# Editing a minibinder against a Rhodocyclales response regulator

The target is a two-component system response regulator from Rhodocyclales.

Target sequence: MSQTKTLTTERGTPLRLLVVVPEQEGESAVERHLARTAAPGCEVIGRAFTETQALHRYFQCVPDVVILDCAVVPEEPARLVGLLKRMAPGSCIIALVGAADSVAACAARALGADAVGLLDDLSGLLDKLAAADTV

Starting binder sequence: SSDLEELAEAVLILLFRIERNAKNPKLREKAKEILEKLFEKMEEYDESGFEDDEDIPGSLEEIVKEAYEEFKDELLALAA

In silico complex, binder last:
């Protein structure tokens, strides 16, 4: 079984994360979860509150991982996954959904999200993506 | 939904790819300039809705036309 690595491992630098969440003042639930569970291994380098902002921030920052809360556009959940994959096929995207069997989860997988799960699973999803860096 | 929005998204994707992949830095810089205009205009529409804004110079349609005129050869090559 492959090892599970923390985000603070031998790379020497934190994963650079773009967080796409519904607009609110202060830290989002996603950011608080990351600070609690993965803070030394990750750094939130950008935030976006709309699909257009997310694309713009991706262009500016070139993050290691995009963390998308699909509630950002509840009418078309996971559409941003498709847009990002068309713009940058090598992008790495975690889609956060309200339930594993939801329409959003199915759409995110179909559109090419690299991982799909619930907020509580986020640190585990990041670990899987870090461990999956092989040929 | 709006045909102009769909066209703007397609143009945005193509400009993004030109900016990332073109070997000529002049082309990358030009794609970046048009992309920034496009992002700004689309963000305005997200905040205010999608009705054409009578008072905003550089309407979404004009920005899309600028992209086409500047990158016609690149866009045709990608469409082939």
């Amino acid at each position: 079984m492959s090892q599970t690595k923390t985000l603070t491992t031998e790379r020497g630098t934190p994963l650079r994360l773009l967080v796409v969440v519904p607009e609110q003042e202060g830290e989002s639930a996603v950011e608080r979860h990351l600070a609690r569970t993965a803070a030394p291994g990750c750094e939130v380098i950008g935030r976006a509150f709309t699909e257009t902002q997310a694309l713009h921030r991706y262009f500016q920052c070139v993050p290691d991982v995009v963390i998308l809360d699909c509630a950002v556009v509840p009418e078309e959940p996971a559409r941003l996954v498709g847009l990002l994959k068309r713009m940058a096929p090598g992008s790495c995207i975690i889609a956060l959904v309200g339930a594993a069997d939801s329409v959003a989860a199915c759409a995110a997988r179909a559109l090419g999200a690299d991982a799909v799960g619930l907020l509580d699973d986020l640190s585990g999803l990041l670990d899987k993506l870090a461990a999956a860096d092989t040929v | 939904s709006s045909d102009l929005e769909e066209l703007a998204e397609a143009v945005l994707i193509l400009l993004f790819r030109i900016e990332r992949n073109a070997k000529n830095p002049k082309l990358r810089e030009k794609a970046k300039e048009i992309l920034e205009k496009l992002f700004e205009k689309m963000e305005e529409y997200d905040e205010s809705g999608f009705e054409d804004d009578e008072d905003i110079p550089g309407s979404l349609e004009e920005i899309v036309k600028e992209a086409y005129e500047e990158f016609k050869d690149e866009l045709l090559a990608l469409a082939a």

Every structure and binding outcome here comes from computation rather than experiment.

## The binder's first two helices

In which direction does E9R+F39M push binding?

Prediction: Sharply downward, with no reliable placement on the target. In the starting design, E9 on helix 1 forms a salt bridge with target R79, and F39 on helix 2 rests against target L55, H56 and F59. Charge repulsion or the loss of a broad aromatic face could each be responsible.

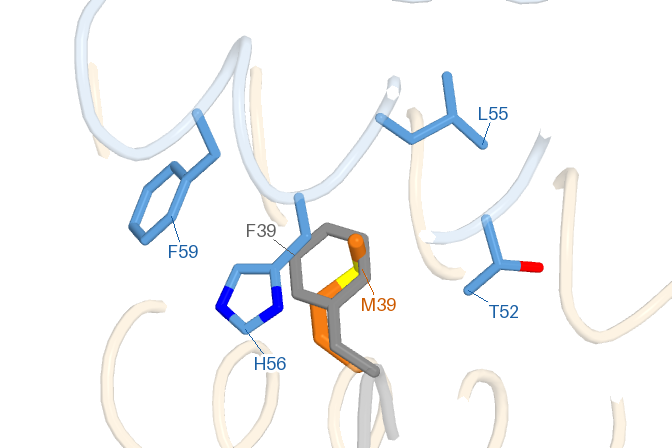
F39M beside target T52, L55, H56 and F59, with the old side chain gray, the new one orange and target residues blue. These views use one predicted model apiece and draw its polar contacts as dashes; a bond that most other predictions lack is treated as absent in the text.

Should I expect R20I+E43R to boost binding?

Prediction: No, expect a steep decline and no dependable bound structure. R20 on helix 1 hydrogen-bonds to the backbone of target F59, and E43 on helix 2 to target H56. Isoleucine's side chain cannot make the first bond, and arginine reverses the charge at the second.

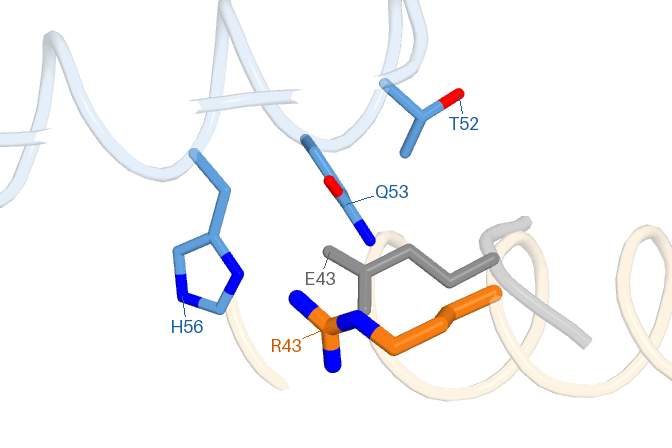
E43R laid onto the earlier design's pose, near target T52, Q53 and H56.

Does E5R impair binding to the target?

Prediction: No, it improves binding, and this candidate becomes the best design so far. E5 on helix 1 has no lasting partner, whereas the longer arginine just reaches target T52. So faint a contact hardly explains the gain.

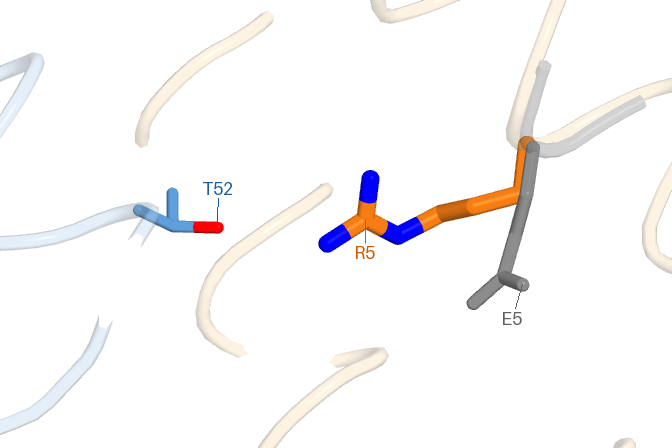
E5R beside target T52.

Is the I13K+E36A candidate predicted to be the better binder?

Prediction: No, far worse, and its position on the target is uncertain. I13 on helix 1 nestles against target R86 and M87, while E36 on helix 2 hydrogen-bonds to target H56. Lysine would bring positive charge toward that arginine, and alanine cannot keep the bond.

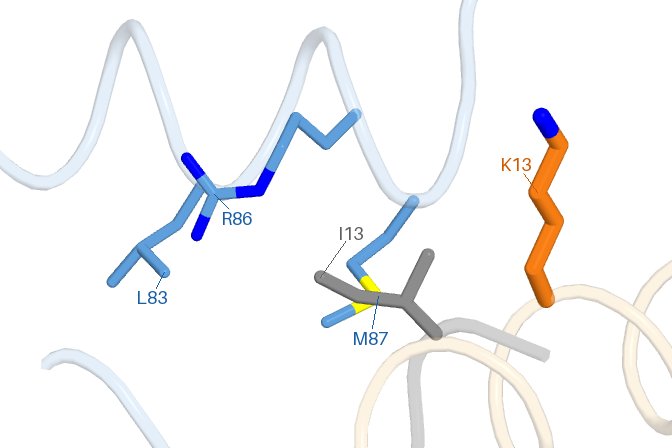
I13K beside target L83, R86 and M87.

## Around target T52 and H56

In which direction does E9Y+E43L push binding?

Prediction: Nowhere; it stays about level, and neither edit is kept. Binder Y9 trades the salt bridge for a hydrogen bond to target E51 and contact with target L55 and L83. Binder L43 gives up the bond to target H56 but lies against target T52, Q53 and H56. Gains and losses may cancel.

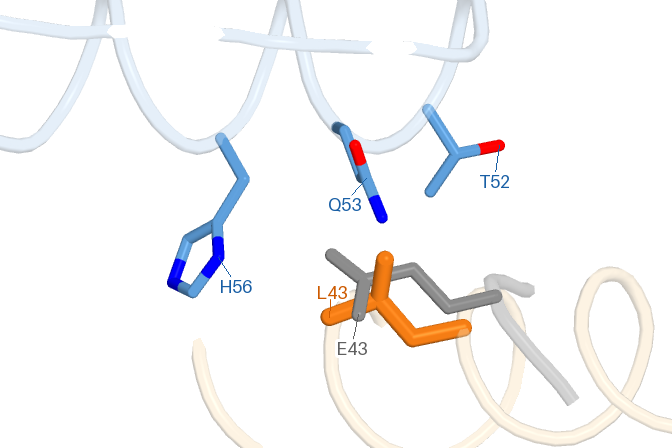
E43L beside target T52, Q53 and H56.

Should I expect E19Y+E43Y to boost binding?

Prediction: Yes, a boost is likely, and both edits join E5R. Y19 on helix 1 meets target F59, as the glutamate did. Binder Y43 covers target T52, Q53 and H56 like the earlier leucine, yet also retains the hydrogen bond to H56. Elsewhere, binder E9 and R20 gain contact with target L83 and V62, respectively. Combining a ring with a hydroxyl may suit this partly polar patch, though neither edit can be credited alone.

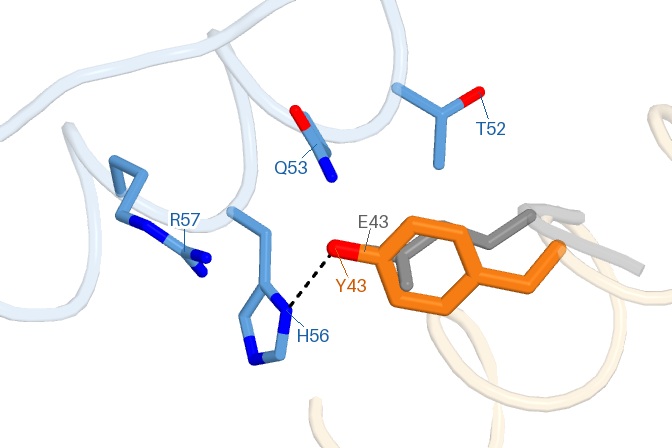
E43Y beside target T52, Q53, H56 and R57.

## Around target R79 and L83

Does E9P+K32N impair binding?

Prediction: Yes, it falls below the best design so far. Binder P9 loses the salt bridge to target R79, only grazes target L83 and may distort helix 1. On helix 2, N32 preserves the contact with target F59, and M42 gains one with target T52, apparently too little to compensate.

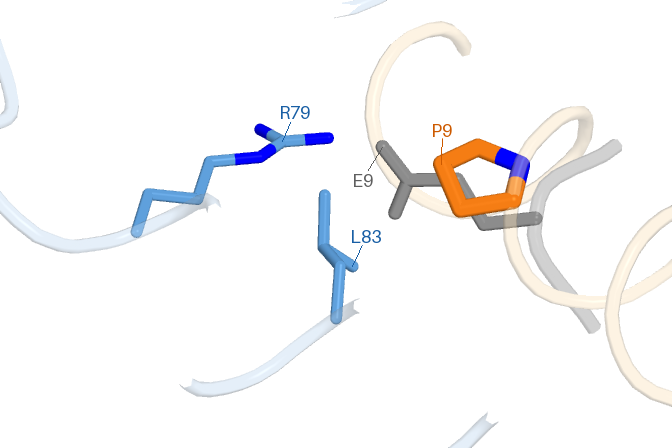
E9P beside target R79 and L83.

Is the E9M+R17M candidate predicted to be the better binder?

Prediction: No, worse. Binder M9 lies against target E51, L55 and L83, while binder E6 takes over the salt bridge to target R79. Farther along helix 1, R17's hydrogen bond to the backbone of target R86 gives way to a faint touch on target M87. That unreplaced bond may be the greater cost.

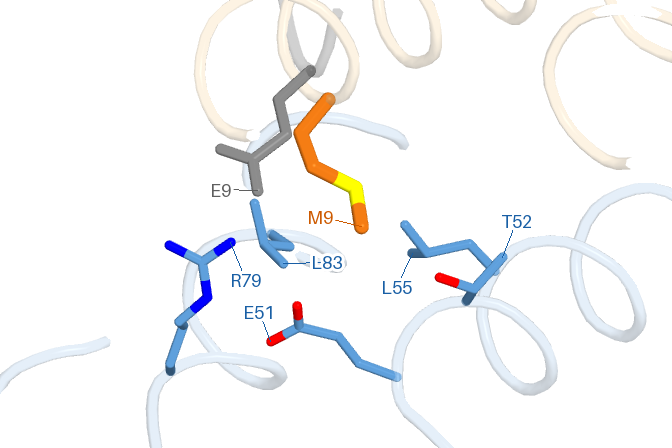
E9M beside target E51, T52, L55, R79 and L83.

## Helix 3 and the surface from target F59 to M87

In which direction does E70A push binding?

Prediction: It stays roughly put, and the edit is not carried forward. Position 70 sits on the binder's helix 3, where neither side chain steadily touches the target, which probably explains the indifference.

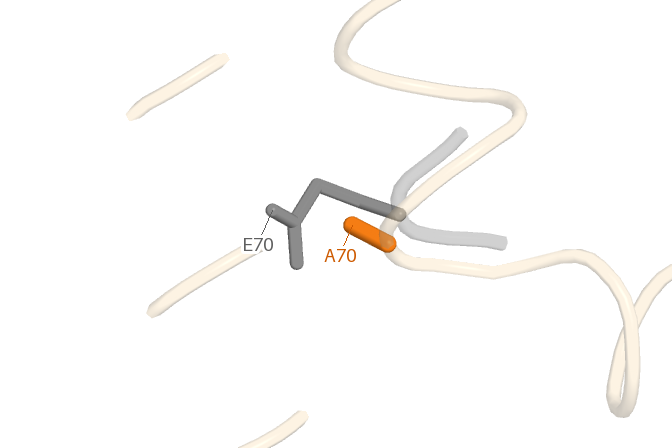
E70A, with no target residue close enough to draw.

Should I expect R17F+E36Y to boost binding?

Prediction: No, expect a large decline. Binder F17 loses hold of target R86, and binder Y36 stays against target F59 but drops the hydrogen bond to target H56. Binder R20 also leaves target V62. The rings seem poor substitutes for these polar contacts.

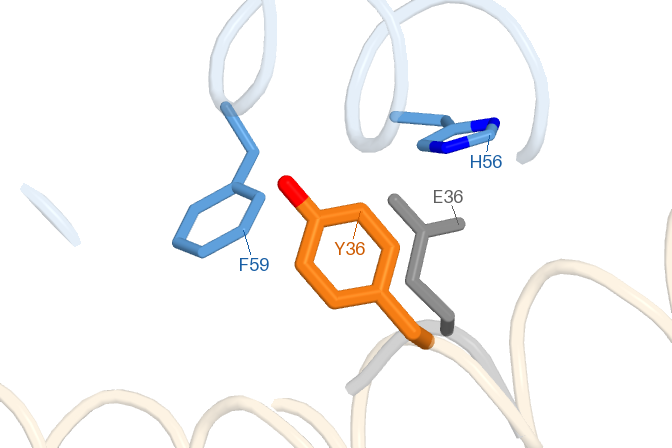
E36Y beside target H56 and F59.

Does A10L+L12V impair binding?

Prediction: No, it improves binding, and both helix 1 edits enter the best design so far. Binder L10 brushes target R86, where alanine had no steady contact, while the smaller V12 eases away from target M87. Binder M42 gains contact with target T52. A subtle change in seating is possible, but the contacts offer no clear explanation.

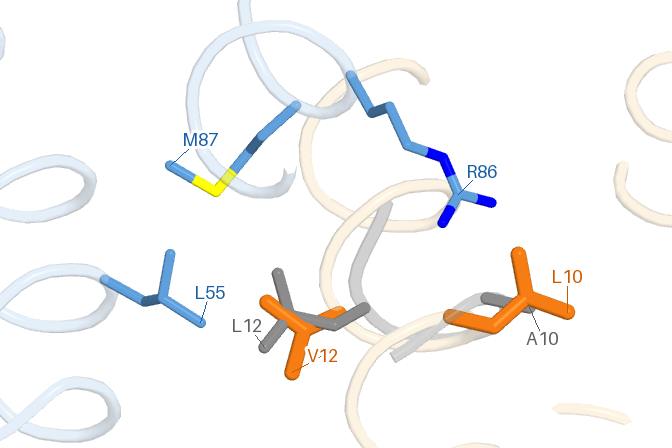
A10L+L12V beside target L55, R86 and M87.

Is the V12T+F39R candidate predicted to be the better binder?

Prediction: No, far worse, with no trustworthy bound arrangement. Binder V12 only skims target M87, but F39 covers target L55, H56 and F59. Putting a charge on that largely nonpolar patch is the likelier problem, although threonine may contribute.

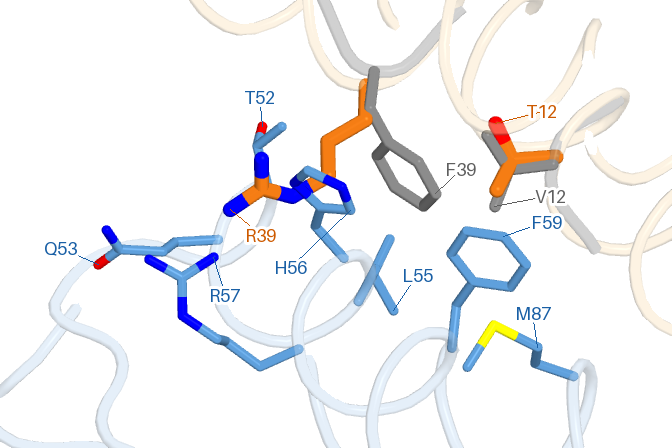
V12T+F39R laid onto the earlier design's pose, near target residues including L55, H56, F59 and M87.

In which direction does I13T+R17Y push binding?

Prediction: Far downward. The smaller, polar T13 of the binder keeps target M87 but loses R86, and Y17 forfeits the backbone bond without finding another partner. Binder E36 gains contact with target H56, but binder R20 leaves target V62 and binder R5 nears the like-charged target R79. Releasing target R86 at both positions may unsettle helix 1.

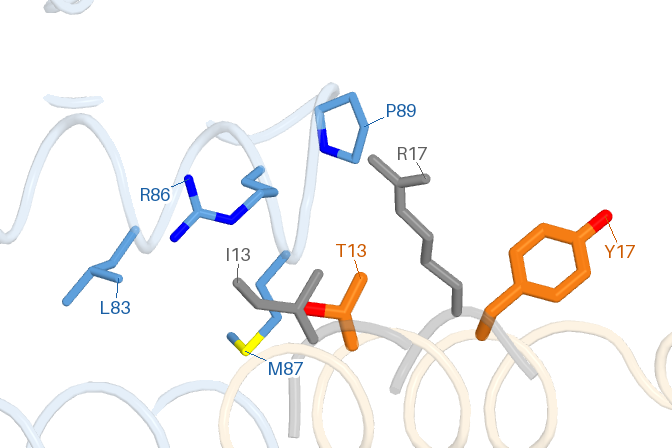
I13T+R17Y beside target L83, R86, M87 and P89.

## The binder's polar side chains

Should I expect E9K+E36V to boost binding?

Prediction: No, expect a severe drop, with the binder's placement unresolved. Binder E9 sits near target E51 but pairs with target R79, so lysine could relieve one repulsion while creating another. Valine, a poor helix former, may also disturb the binder where E36 meets target F59.

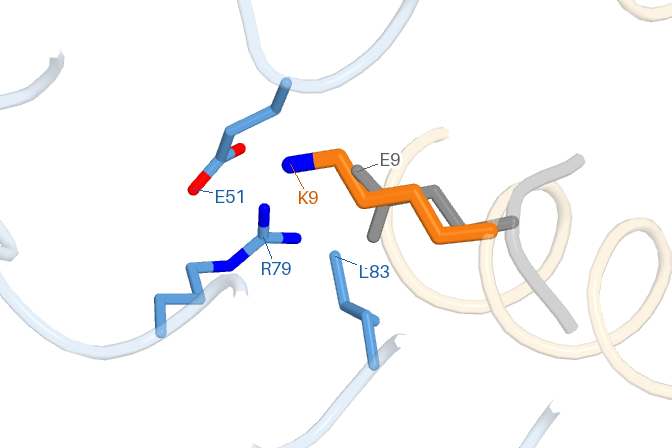
E9K laid onto the earlier design's pose, near target E51, R79 and L83.

Does R17Y+R20W impair binding?

Prediction: Yes, heavily. Binder W20 maintains the contact with target V62, but Y17 again lacks the bond to target R86, and binder E36 parts from target F59. The recurring loss at position 17 is suggestive, though tryptophan's bulk could also matter.

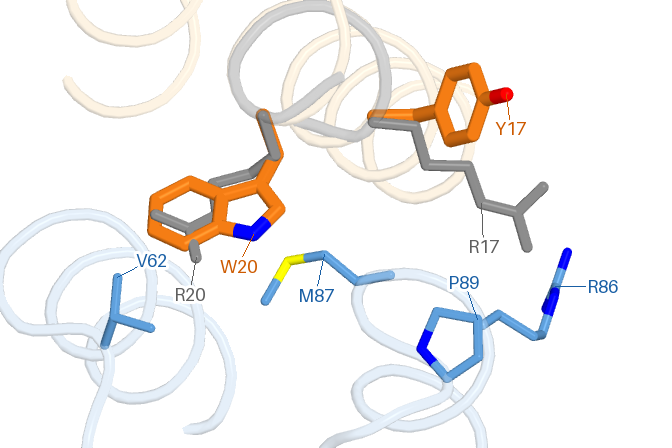
R17Y+R20W beside target V62, R86, M87 and P89.

Is the R17H+E36I candidate predicted to be the better binder?

Prediction: No, far worse, and no convincing complex emerges. Histidine is probably too short to reproduce binder R17's bond to the backbone of target R86. Isoleucine puts a branched, nonpolar group where the flexible binder E36 meets target F59.

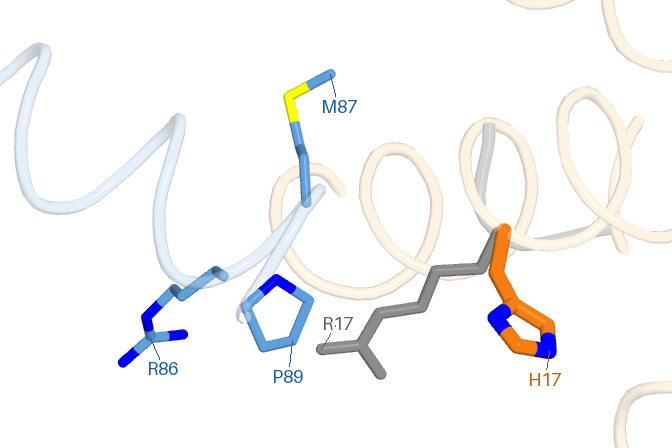
R17H beside target R86, M87 and P89.

In which direction does Y19L+E36A push binding?

Prediction: Steeply downward, leaving the bound position in doubt. Binder Y19 and E36 touch target F59 from different helices, so shrinking both may leave its ring poorly covered.

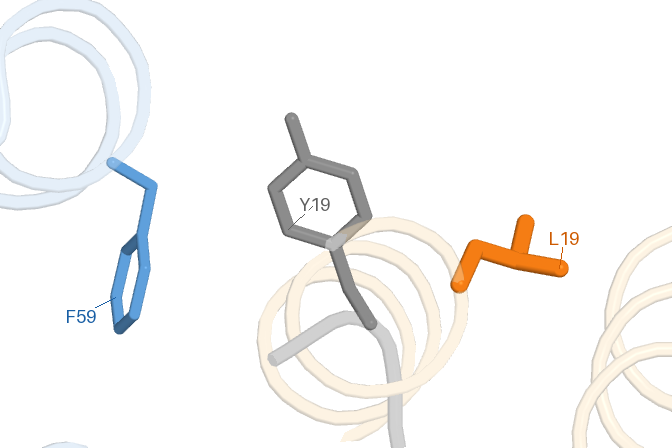
Y19L beside target F59.

## The whole interface

The best design overall carries E5R+A10L+L12V+E19Y+E43Y and is predicted to bind far better than the start. Its interface is modelled with confidence and includes a hydrogen bond from binder R5 to target T52.

Final sequence: SSDLRELAELVVILLFRIYRNAKNPKLREKAKEILEKLFEKMYEYDESGFEDDEDIPGSLEEIVKEAYEEFKDELLALAA

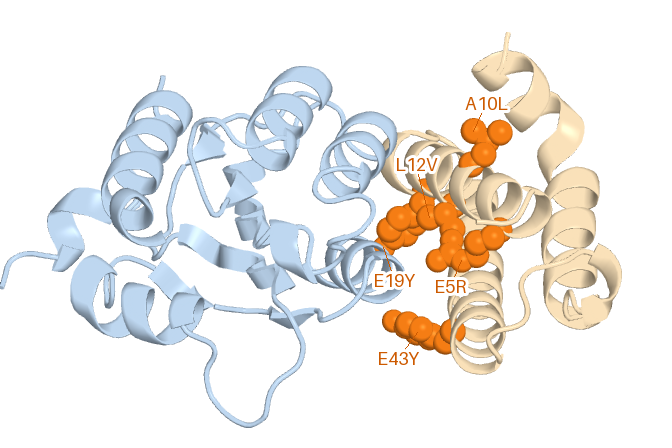
The final complex, with the target pale blue, the binder pale orange and side chains that differ from the start as orange spheres.

What does this target want from a binder?

The predictions favor a nonpolar center: binder I13 against target R86 and M87, F16 against target Y58, F59 and M87, and L35 and F39 around target F59. They also favor binder tyrosines at 19 and 43, the latter both packing and hydrogen-bonding at target H56, along with arginine at 5 and the pairing of L10 with V12. Of the retained edits, only E5R is tested alone.

Around that center, the favored binder keeps polar side chains matched to their partners: E9 to target R79, D46 to target T52, and the long donor R17 to the backbone of target R86. Binder R20 and E36 add contact with target V62 and F59, respectively.

The predictions argue against positive charge at binder positions 9, 13 and 39, proline at 9, and replacing R17, R20 or E36. Each of these warnings rests on paired edits, so the share owed to any one position remains an inference.